Q: The target is restriction endonuclease subunit S from Gammaproteobacteria.

Target sequence: METLVSIHNGARKPVSSVVREGIKGIYPYYGATGIVDYLNDFTHEGRFLLVGEDGANLLSKSKKLAYIINGKSWVNNHAHVLKEKDNNLLDFIQLAINSLDISQWVSGSAQPKLTKKSLLTLPIPVFTLEEQTIIVRRVEQLFAYADTIEKQVNNALARVNNLTQSILAKAFRGELTAQWRAENPELISGENSAAALLEKIKAERAASGGKKASRKKS

Starting minibinder: MKLFVFEGGSKSIERQFLFILYVMKSKAKKKSPKVDKGIIEQIIIQMTKDYKVNMKEASKKEAQ

Here is the predicted structure of the unmutated complex.
Amino acid sequence: METLVSIHNGARKPVSSVVREGIKGIYPYYGATGIVDYLNDFTHEGRFLLVGEDGANLLSKSKKLAYIINGKSWVNNHAHVLKEKDNNLLDFIQLAINSLDISQWVSGSAQPKLTKKSLLTLPIPVFTLEEQTIIVRRVEQLFAYADTIEKQVNNALARVNNLTQSILAKAFRGELTAQWRAENPELISGENSAAALLEKIKAERAASGGKKASRKKS
Amino acid sequence: MKLFVFEGGSKSIERQFLFILYVMKSKAKKKSPKVDKGIIEQIIIQMTKDYKVNMKEASKKEAQ
């Protein structure tokens, strides 16, 4: 970690909520996990990586530990401020930090803290700038693909649920009809069919049920 | 079906793959809905297949 970044904590400036009422403005005021307020001045200008220094999120991880800021920003004392050293990408460092289990580097349980010393000792693998660029691109592509699949699956599940409710309503009224199949051919054919989507889900469940199934499937 | 193609020399490709695999496994652990986790696991499977194909092609190219 120490070879990848420089620490810019010195300009950080905490401001109480009472004082903030008199200095509202357009510049974001950052804390451990994101924007807390908007103020009339800034402490940092440029592209930085913020890493939560304290708070429950260090252990719960309900929000990202590391996030990138741009432009004129006011940073409080609840986030470490990092800048990349030459031949490194902030986007790569962000991915690496957010992928680590940092629990061994966090002190305290009631008041969790990631000290500057512990942060600089985080085990981040060293890659060339070119390798970091490839890694960031590939991960972004994989995340975008996962989001696309998630949308398609959720849409298909909603469609199946609507059909099931329609069938149950007709069955409840004493009507269970083949007319549903005739009126909804797109739902039972090709790539849009419920059967095709259910087969993908079943295949996925079978692949994930490896504790019951054999390991030799290559 | 290839999701992704890895670039570079064979040792560089291996290090990149192992790091990306680590990132994807970490994402699978953090997501709460079962559907999200299952999707990430299927992507990991396909990514590993694509890596194996990429390494076979690189070996053939070197051996002539």

A: All structures and outcomes here come from computed predictions of the interface, not from measurements.

Q: What does R15I/F19L do to the binder?

A: It brings a large predicted loss, so the starting design remains the parent. Binder Arg15 hydrogen-bonds to the backbone of target Val126, rests on Phe127 and forms a salt bridge with Glu131. Binder Phe19 sits among target Phe92, Ala96, Pro125, Phe127 and Ile135. The variant cannot be placed reliably, and either mutation in this first helix could be responsible.

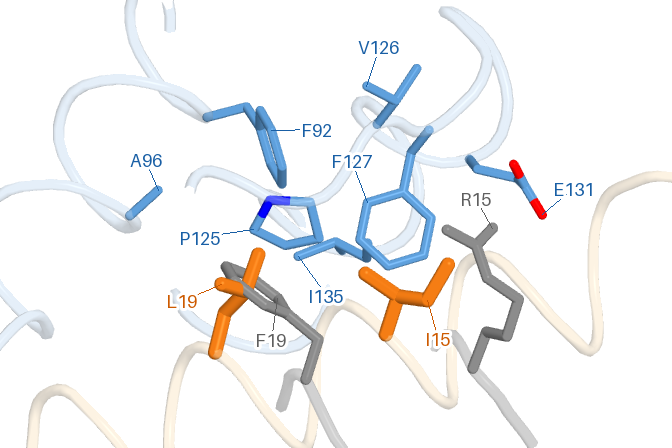
R15I/F19L overlaid on the parent's pose, with old side chains gray, new ones orange and target residues, including Phe92, Phe127 and Glu131, blue. In every panel, a dashed line is a polar contact in that particular model; the text follows the consensus of the predictions, so the two can differ.

Q: What about S26N/P33K?

A: The modelled interface improves greatly, and this becomes the parent. Binder Asn26 stays against target Ser99 but loses serine's hydrogen bond, while Lys33, in the binder's loop, only grazes target Asn154. Nearby, binder Lys31, Asp36 and Ile39 gain contacts with target Glu150, Asn154 and Val153, respectively, though Ile39 leaves target Ala146 and binder Arg15 loses its salt bridge. Removing proline may let the loop settle differently, but neither mutation is isolated.

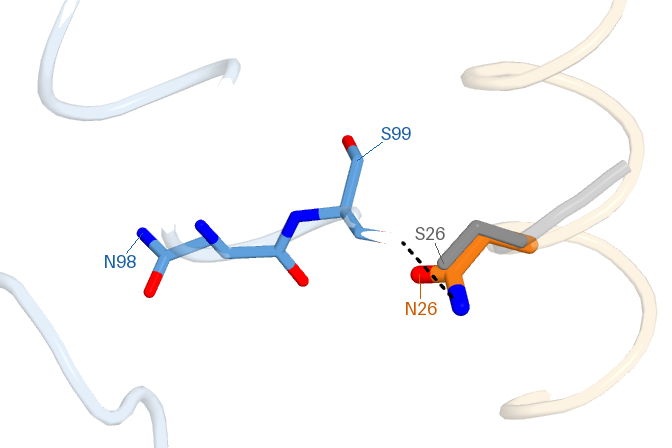
S26N beside target Asn98 and Ser99.

Q: How does Q16Y/Y22H compare?

A: It is predicted to be tolerated, with no advantage, so the parent stays. Binder Tyr16 touches target Ile134 as well as Ile135, and binder His22 preserves tyrosine's hydrogen bond to the backbone of target Ser99.

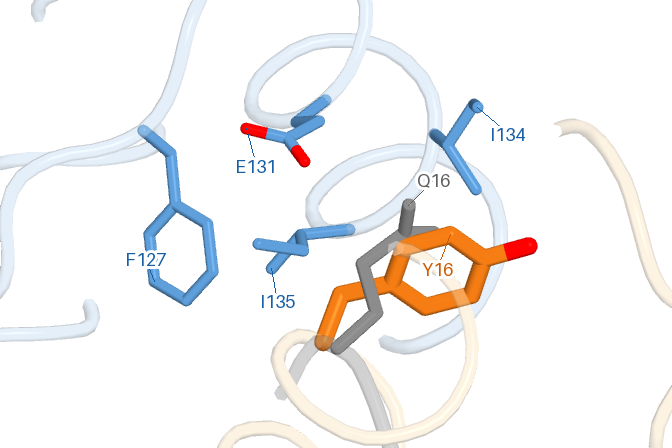
Q16Y near target Ile134 and Ile135.

Q: And V23E/K31N?

A: This variant is predicted to bind far worse. Binder Val23 lies against target Leu95, Val139 and Phe143. Glutamate gains a hydrogen bond to target Ser99 but leaves Phe143, and its charge is probably costly in such nonpolar surroundings. K31N also removes the salt bridge to target Glu150, so both may contribute.

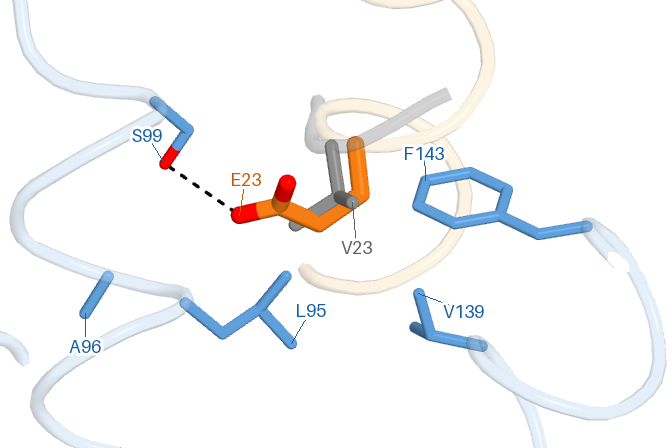
V23E among target Leu95, Ser99, Val139 and Phe143.

Q: What happens with I20Y/D36R?

A: The predicted effect is negative. Binder Tyr20 keeps isoleucine's contacts with target Ile135, Arg138 and Val139. In the binder's second helix, Arg36 trades a hydrogen bond to target Asn154 for salt bridges with Asp147 and Glu150. That looks attractive, but binder Tyr22 and Val23 lose target Ser99 and Leu95, respectively, suggesting that the added bulk disturbs the first helix's fit.

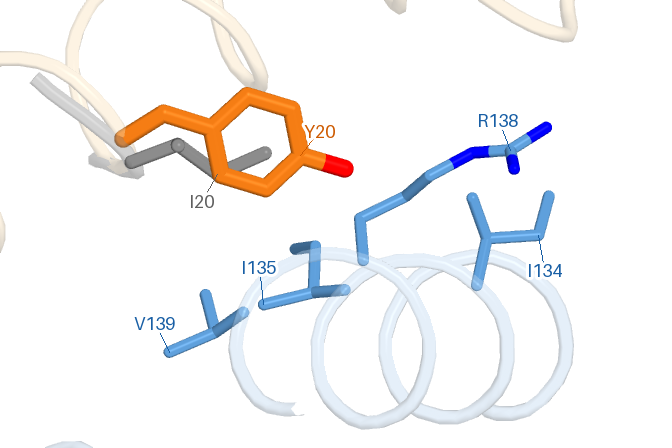
I20Y near target Ile135, Arg138 and Val139, with the parent overlaid on the variant's pose.

Q: How does L3K/F19G fare?

A: The modelled interface deteriorates sharply. Binder Lys3 loses leucine's light contact with target Arg138 and Leu142, and binder Gly19 only brushes target Phe127 and Ile135. The binder shifts, with its Ser12, Gln16 and Tyr22 losing contacts. Glycine probably leaves the hydrophobic pocket empty and may also loosen the helix.

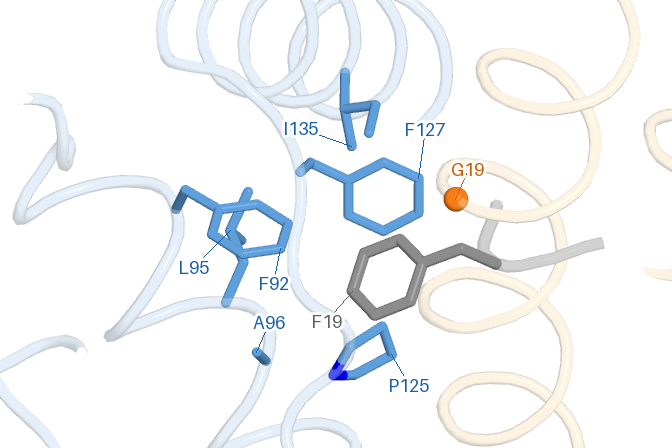
F19G amid target Phe92, Ala96, Pro125, Phe127 and Ile135.

Q: What is the prediction for V23L/D36T?

A: It is predicted to be damaging. Binder Leu23 meets target Ser99 instead of valine's hydrophobic partners, and binder Tyr22 loses its hold on that serine. Binder Thr36 hydrogen-bonds to target Glu150 instead of Asn154. Leucine may be too large for this spot, although threonine could share the blame.

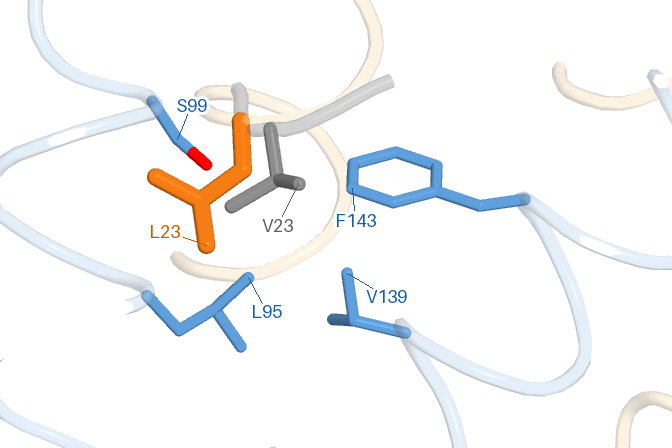
V23L with target Leu95, Ser99, Val139 and Phe143.

Q: And S12K/R15H?

A: The predicted loss is large, and no dependable binding arrangement emerges. In the parent, binder Ser12 hydrogen-bonds to target Glu131, and binder Arg15 reaches the backbone of target Val126. Histidine may be too short to do the same, but the effect of Lys12 cannot be separated.

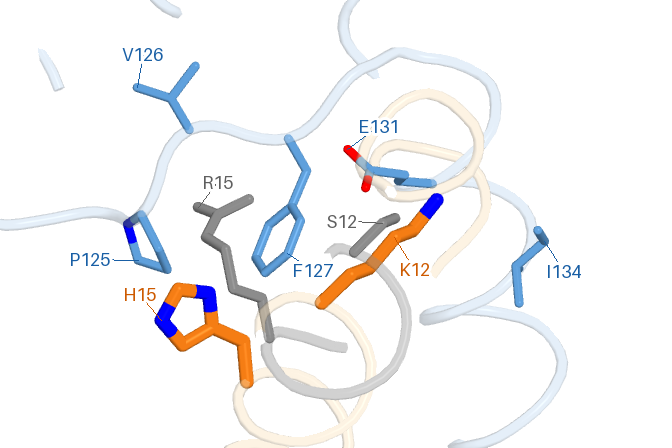
S12K/R15H overlaid on the parent's pose, near target Val126, Phe127 and Glu131.

Q: What does F19N/I20E do?

A: It is predicted to be highly damaging, leaving the binder's position uncertain. Both original side chains cover a largely nonpolar surface around target Ile135. An amide and a carboxylate would plausibly favor water over that surface.

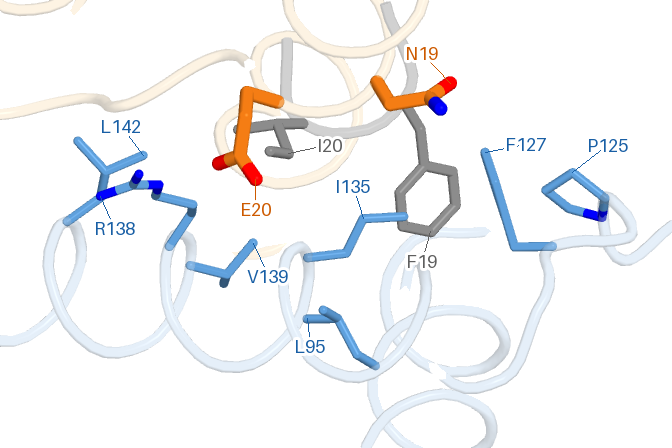
F19N/I20E overlaid on the parent's pose, near target Phe127, Ile135 and Val139.

Q: How about Q16I/T48V?

A: Predicted binding is essentially unchanged, and neither mutation is kept. Binder Ile16 retains glutamine's contact with target Ile135 and adds Phe127 and Glu131, so touching more residues need not help. Binder position 48 has no lasting target contact with either side chain.

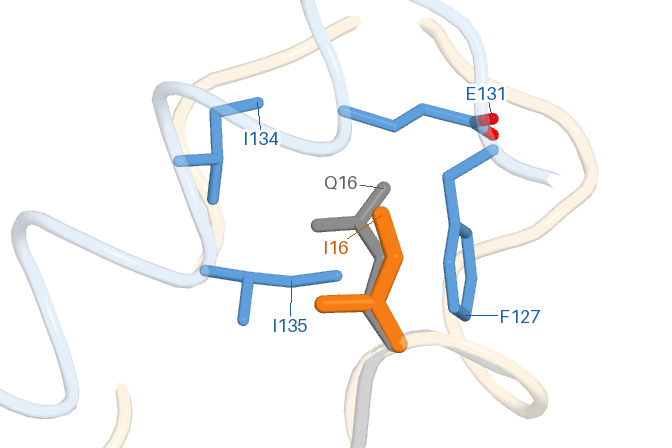
Q16I beside target Phe127, Glu131 and Ile135.

Q: What comes of L3F/F4L?

A: The predicted effect is neutral, so the parent stands. In the binder's opening loop, Leu3 makes only light contact and Phe4 none that persists. Phe3 now lies against target Leu142 and Tyr145, and binder Leu4 against target Arg138 and Leu142. The contacts do not explain why this brings no gain.

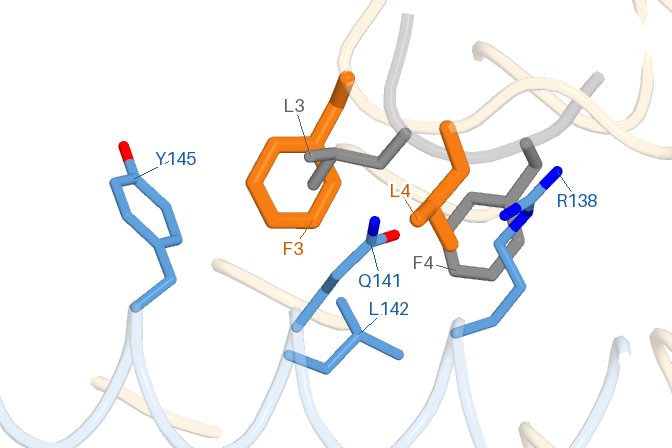
L3F/F4L near target Arg138, Leu142 and Tyr145.

Q: Where does F19M/I20F rank?

A: It is predicted to bind far worse than the parent. Binder Met19 keeps most of phenylalanine's partners but loses target Pro125, while binder Phe20 retains isoleucine's contacts and adds target Leu142. Both new side chains are hydrophobic, so shape probably matters here. Methionine may fill the pocket less snugly than a flat ring, or Phe20 may crowd its site.

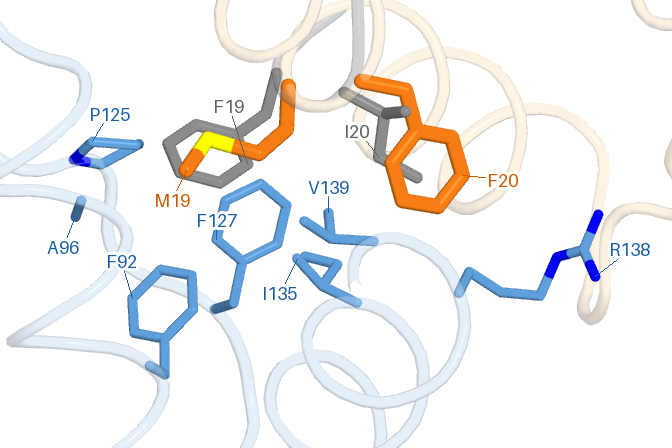
F19M/I20F among target Phe92, Pro125, Phe127, Ile135 and Val139.

Q: And R15K/Y22W?

A: The pair is predicted to be tolerated but is not carried forward. Binder Lys15 keeps arginine's contacts with target Val126 and Phe127, suggesting that another long, positive side chain can serve. Binder Trp22 gives up the hydrogen bond to target Ser99 while spreading across Ala96, Ser99 and Leu100, which may compensate.

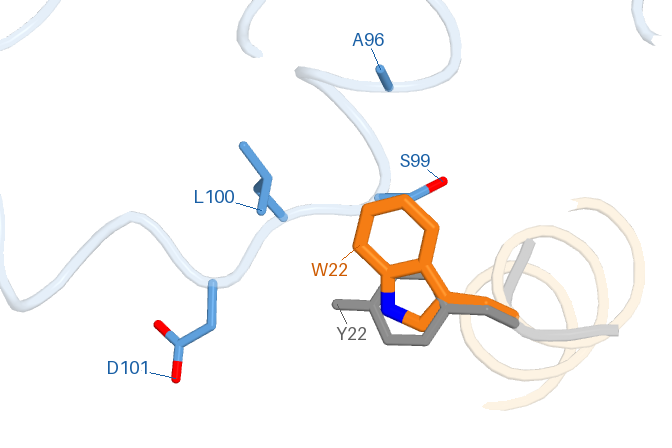
Y22W beside target Ala96, Ser99 and Leu100.

Q: What about F4L/S59K?

A: This is a predicted gain, and it becomes the parent. Binder Leu4 rests against target Arg138, where phenylalanine had no stable contact. Binder position 59 has no steady partner before or after. Leucine offers the visible explanation, but it gives no gain alongside L3F, so an indirect contribution from Lys59 remains possible.

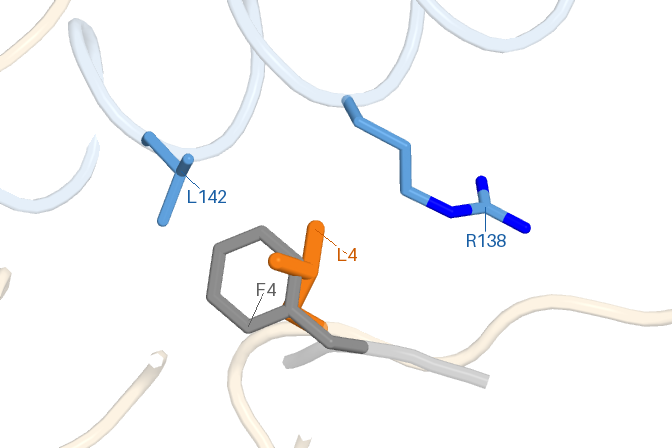
F4L near target Arg138 and Leu142.

Q: How does V5T/F6L compare?

A: It is predicted to bind better and takes over as parent. Binder Thr5 keeps valine's backbone hydrogen bond to target Arg138, and binder Leu6 touches target Ile134 more lightly than phenylalanine does. Binder Glu7 now lies against that isoleucine and forms a salt bridge with target Arg138, although binder Tyr22 loses target Leu100. The smaller leucine may make room for the glutamate.

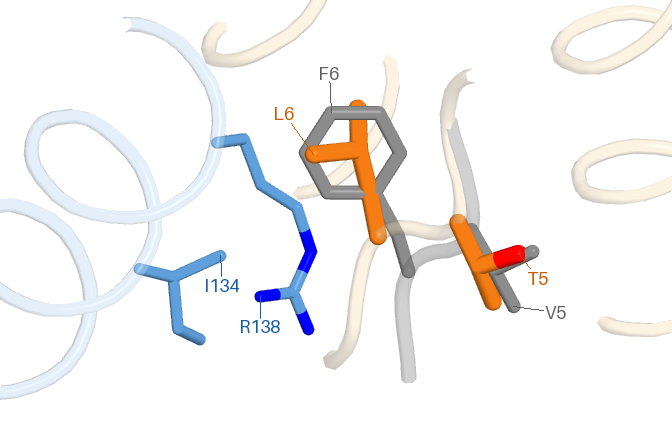
V5T/F6L beside target Ile134 and Arg138.

Q: What happens with E7M/R15Y?

A: The predicted effect is strongly negative, with no trustworthy placement of the binder. Methionine cannot form binder Glu7's salt bridge to target Arg138, and tyrosine lacks the flexible, charged arm that binder Arg15 extends to target Val126. Either loss could matter.

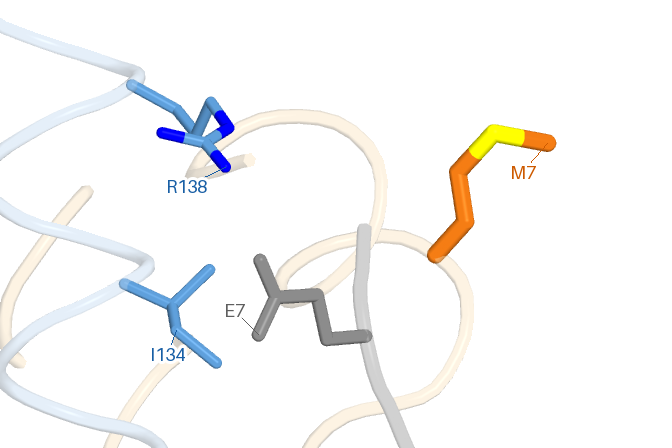
E7M overlaid on the parent's pose, near target Ile134 and Arg138.

Q: And T5V/N26S?

A: Predicted binding holds level, so the parent is retained. Binder Val5 keeps the backbone bond to target Arg138, and binder Ser26 regains its hydrogen bond to target Ser99. Since both restore starting residues, F6L and P33K may account for the earlier gains, unless these reversions offset each other.

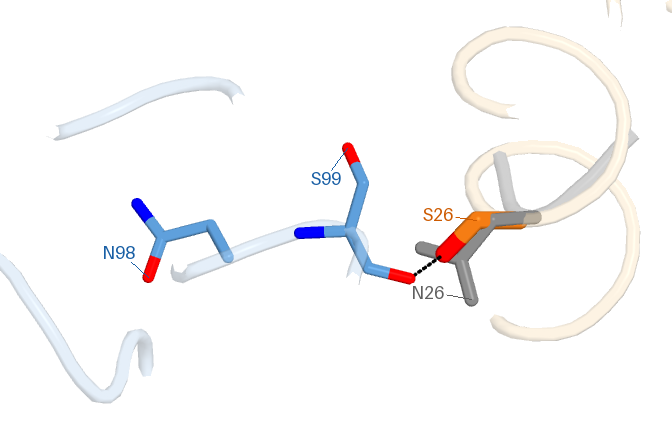
N26S beside target Asn98 and Ser99.

Q: What does L6F/R15I do?

A: It is predicted to bind much worse, and the complex cannot be modelled with confidence. Binder Leu6 only skims target Ile134 and Arg138, and earlier parents accommodate phenylalanine there. The likelier cause is therefore losing binder Arg15's hold on target Val126 and Phe127.

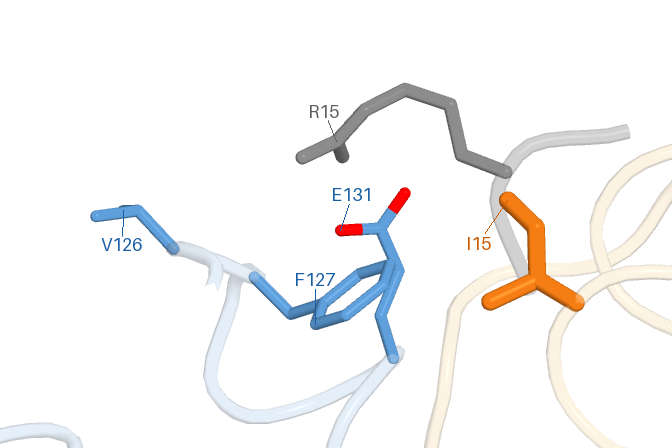
R15I overlaid on the parent's pose, near target Val126, Phe127 and Glu131.

Q: Which design ranks highest overall?

A: The one carrying F4L/V5T/F6L/S26N/P33K/S59K, which has a confidently modelled interface and is predicted to bind far better than the start.

Its sequence: MKLLTLEGGSKSIERQFLFILYVMKNKAKKKSKKVDKGIIEQIIIQMTKDYKVNMKEAKKKEAQ

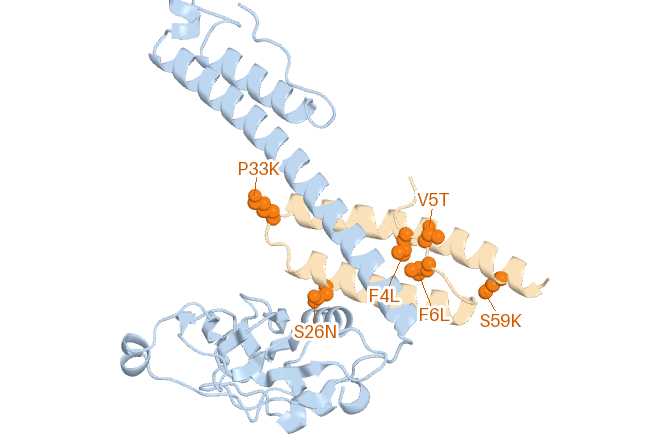
The whole final complex, with the target pale blue, the binder pale orange and side chains that differ from the start as orange spheres.

Q: What does this target want from a binder?

A: The predictions favor a closely fitted hydrophobic face on the binder's first helix: Phe19 in the pocket around target Phe92 and Phe127, Ile20 against target Ile135 and Val139, and a compact Val23 by target Leu95 and Phe143. They also favor arginine or lysine at binder position 15 to reach the backbone of target Val126. Binder positions 16, 22 and 26 are more permissive.

Around that core, the favored binder has leucines at positions 4 and 6, Glu7 paired with target Arg138, and Lys33 in the loop where its Lys31 meets target Glu150. Although the evidence comes from paired mutations, the predictions argue against replacing binder Phe19, putting charge or extra bulk at 20 or 23, or removing the long positive side chain at 15.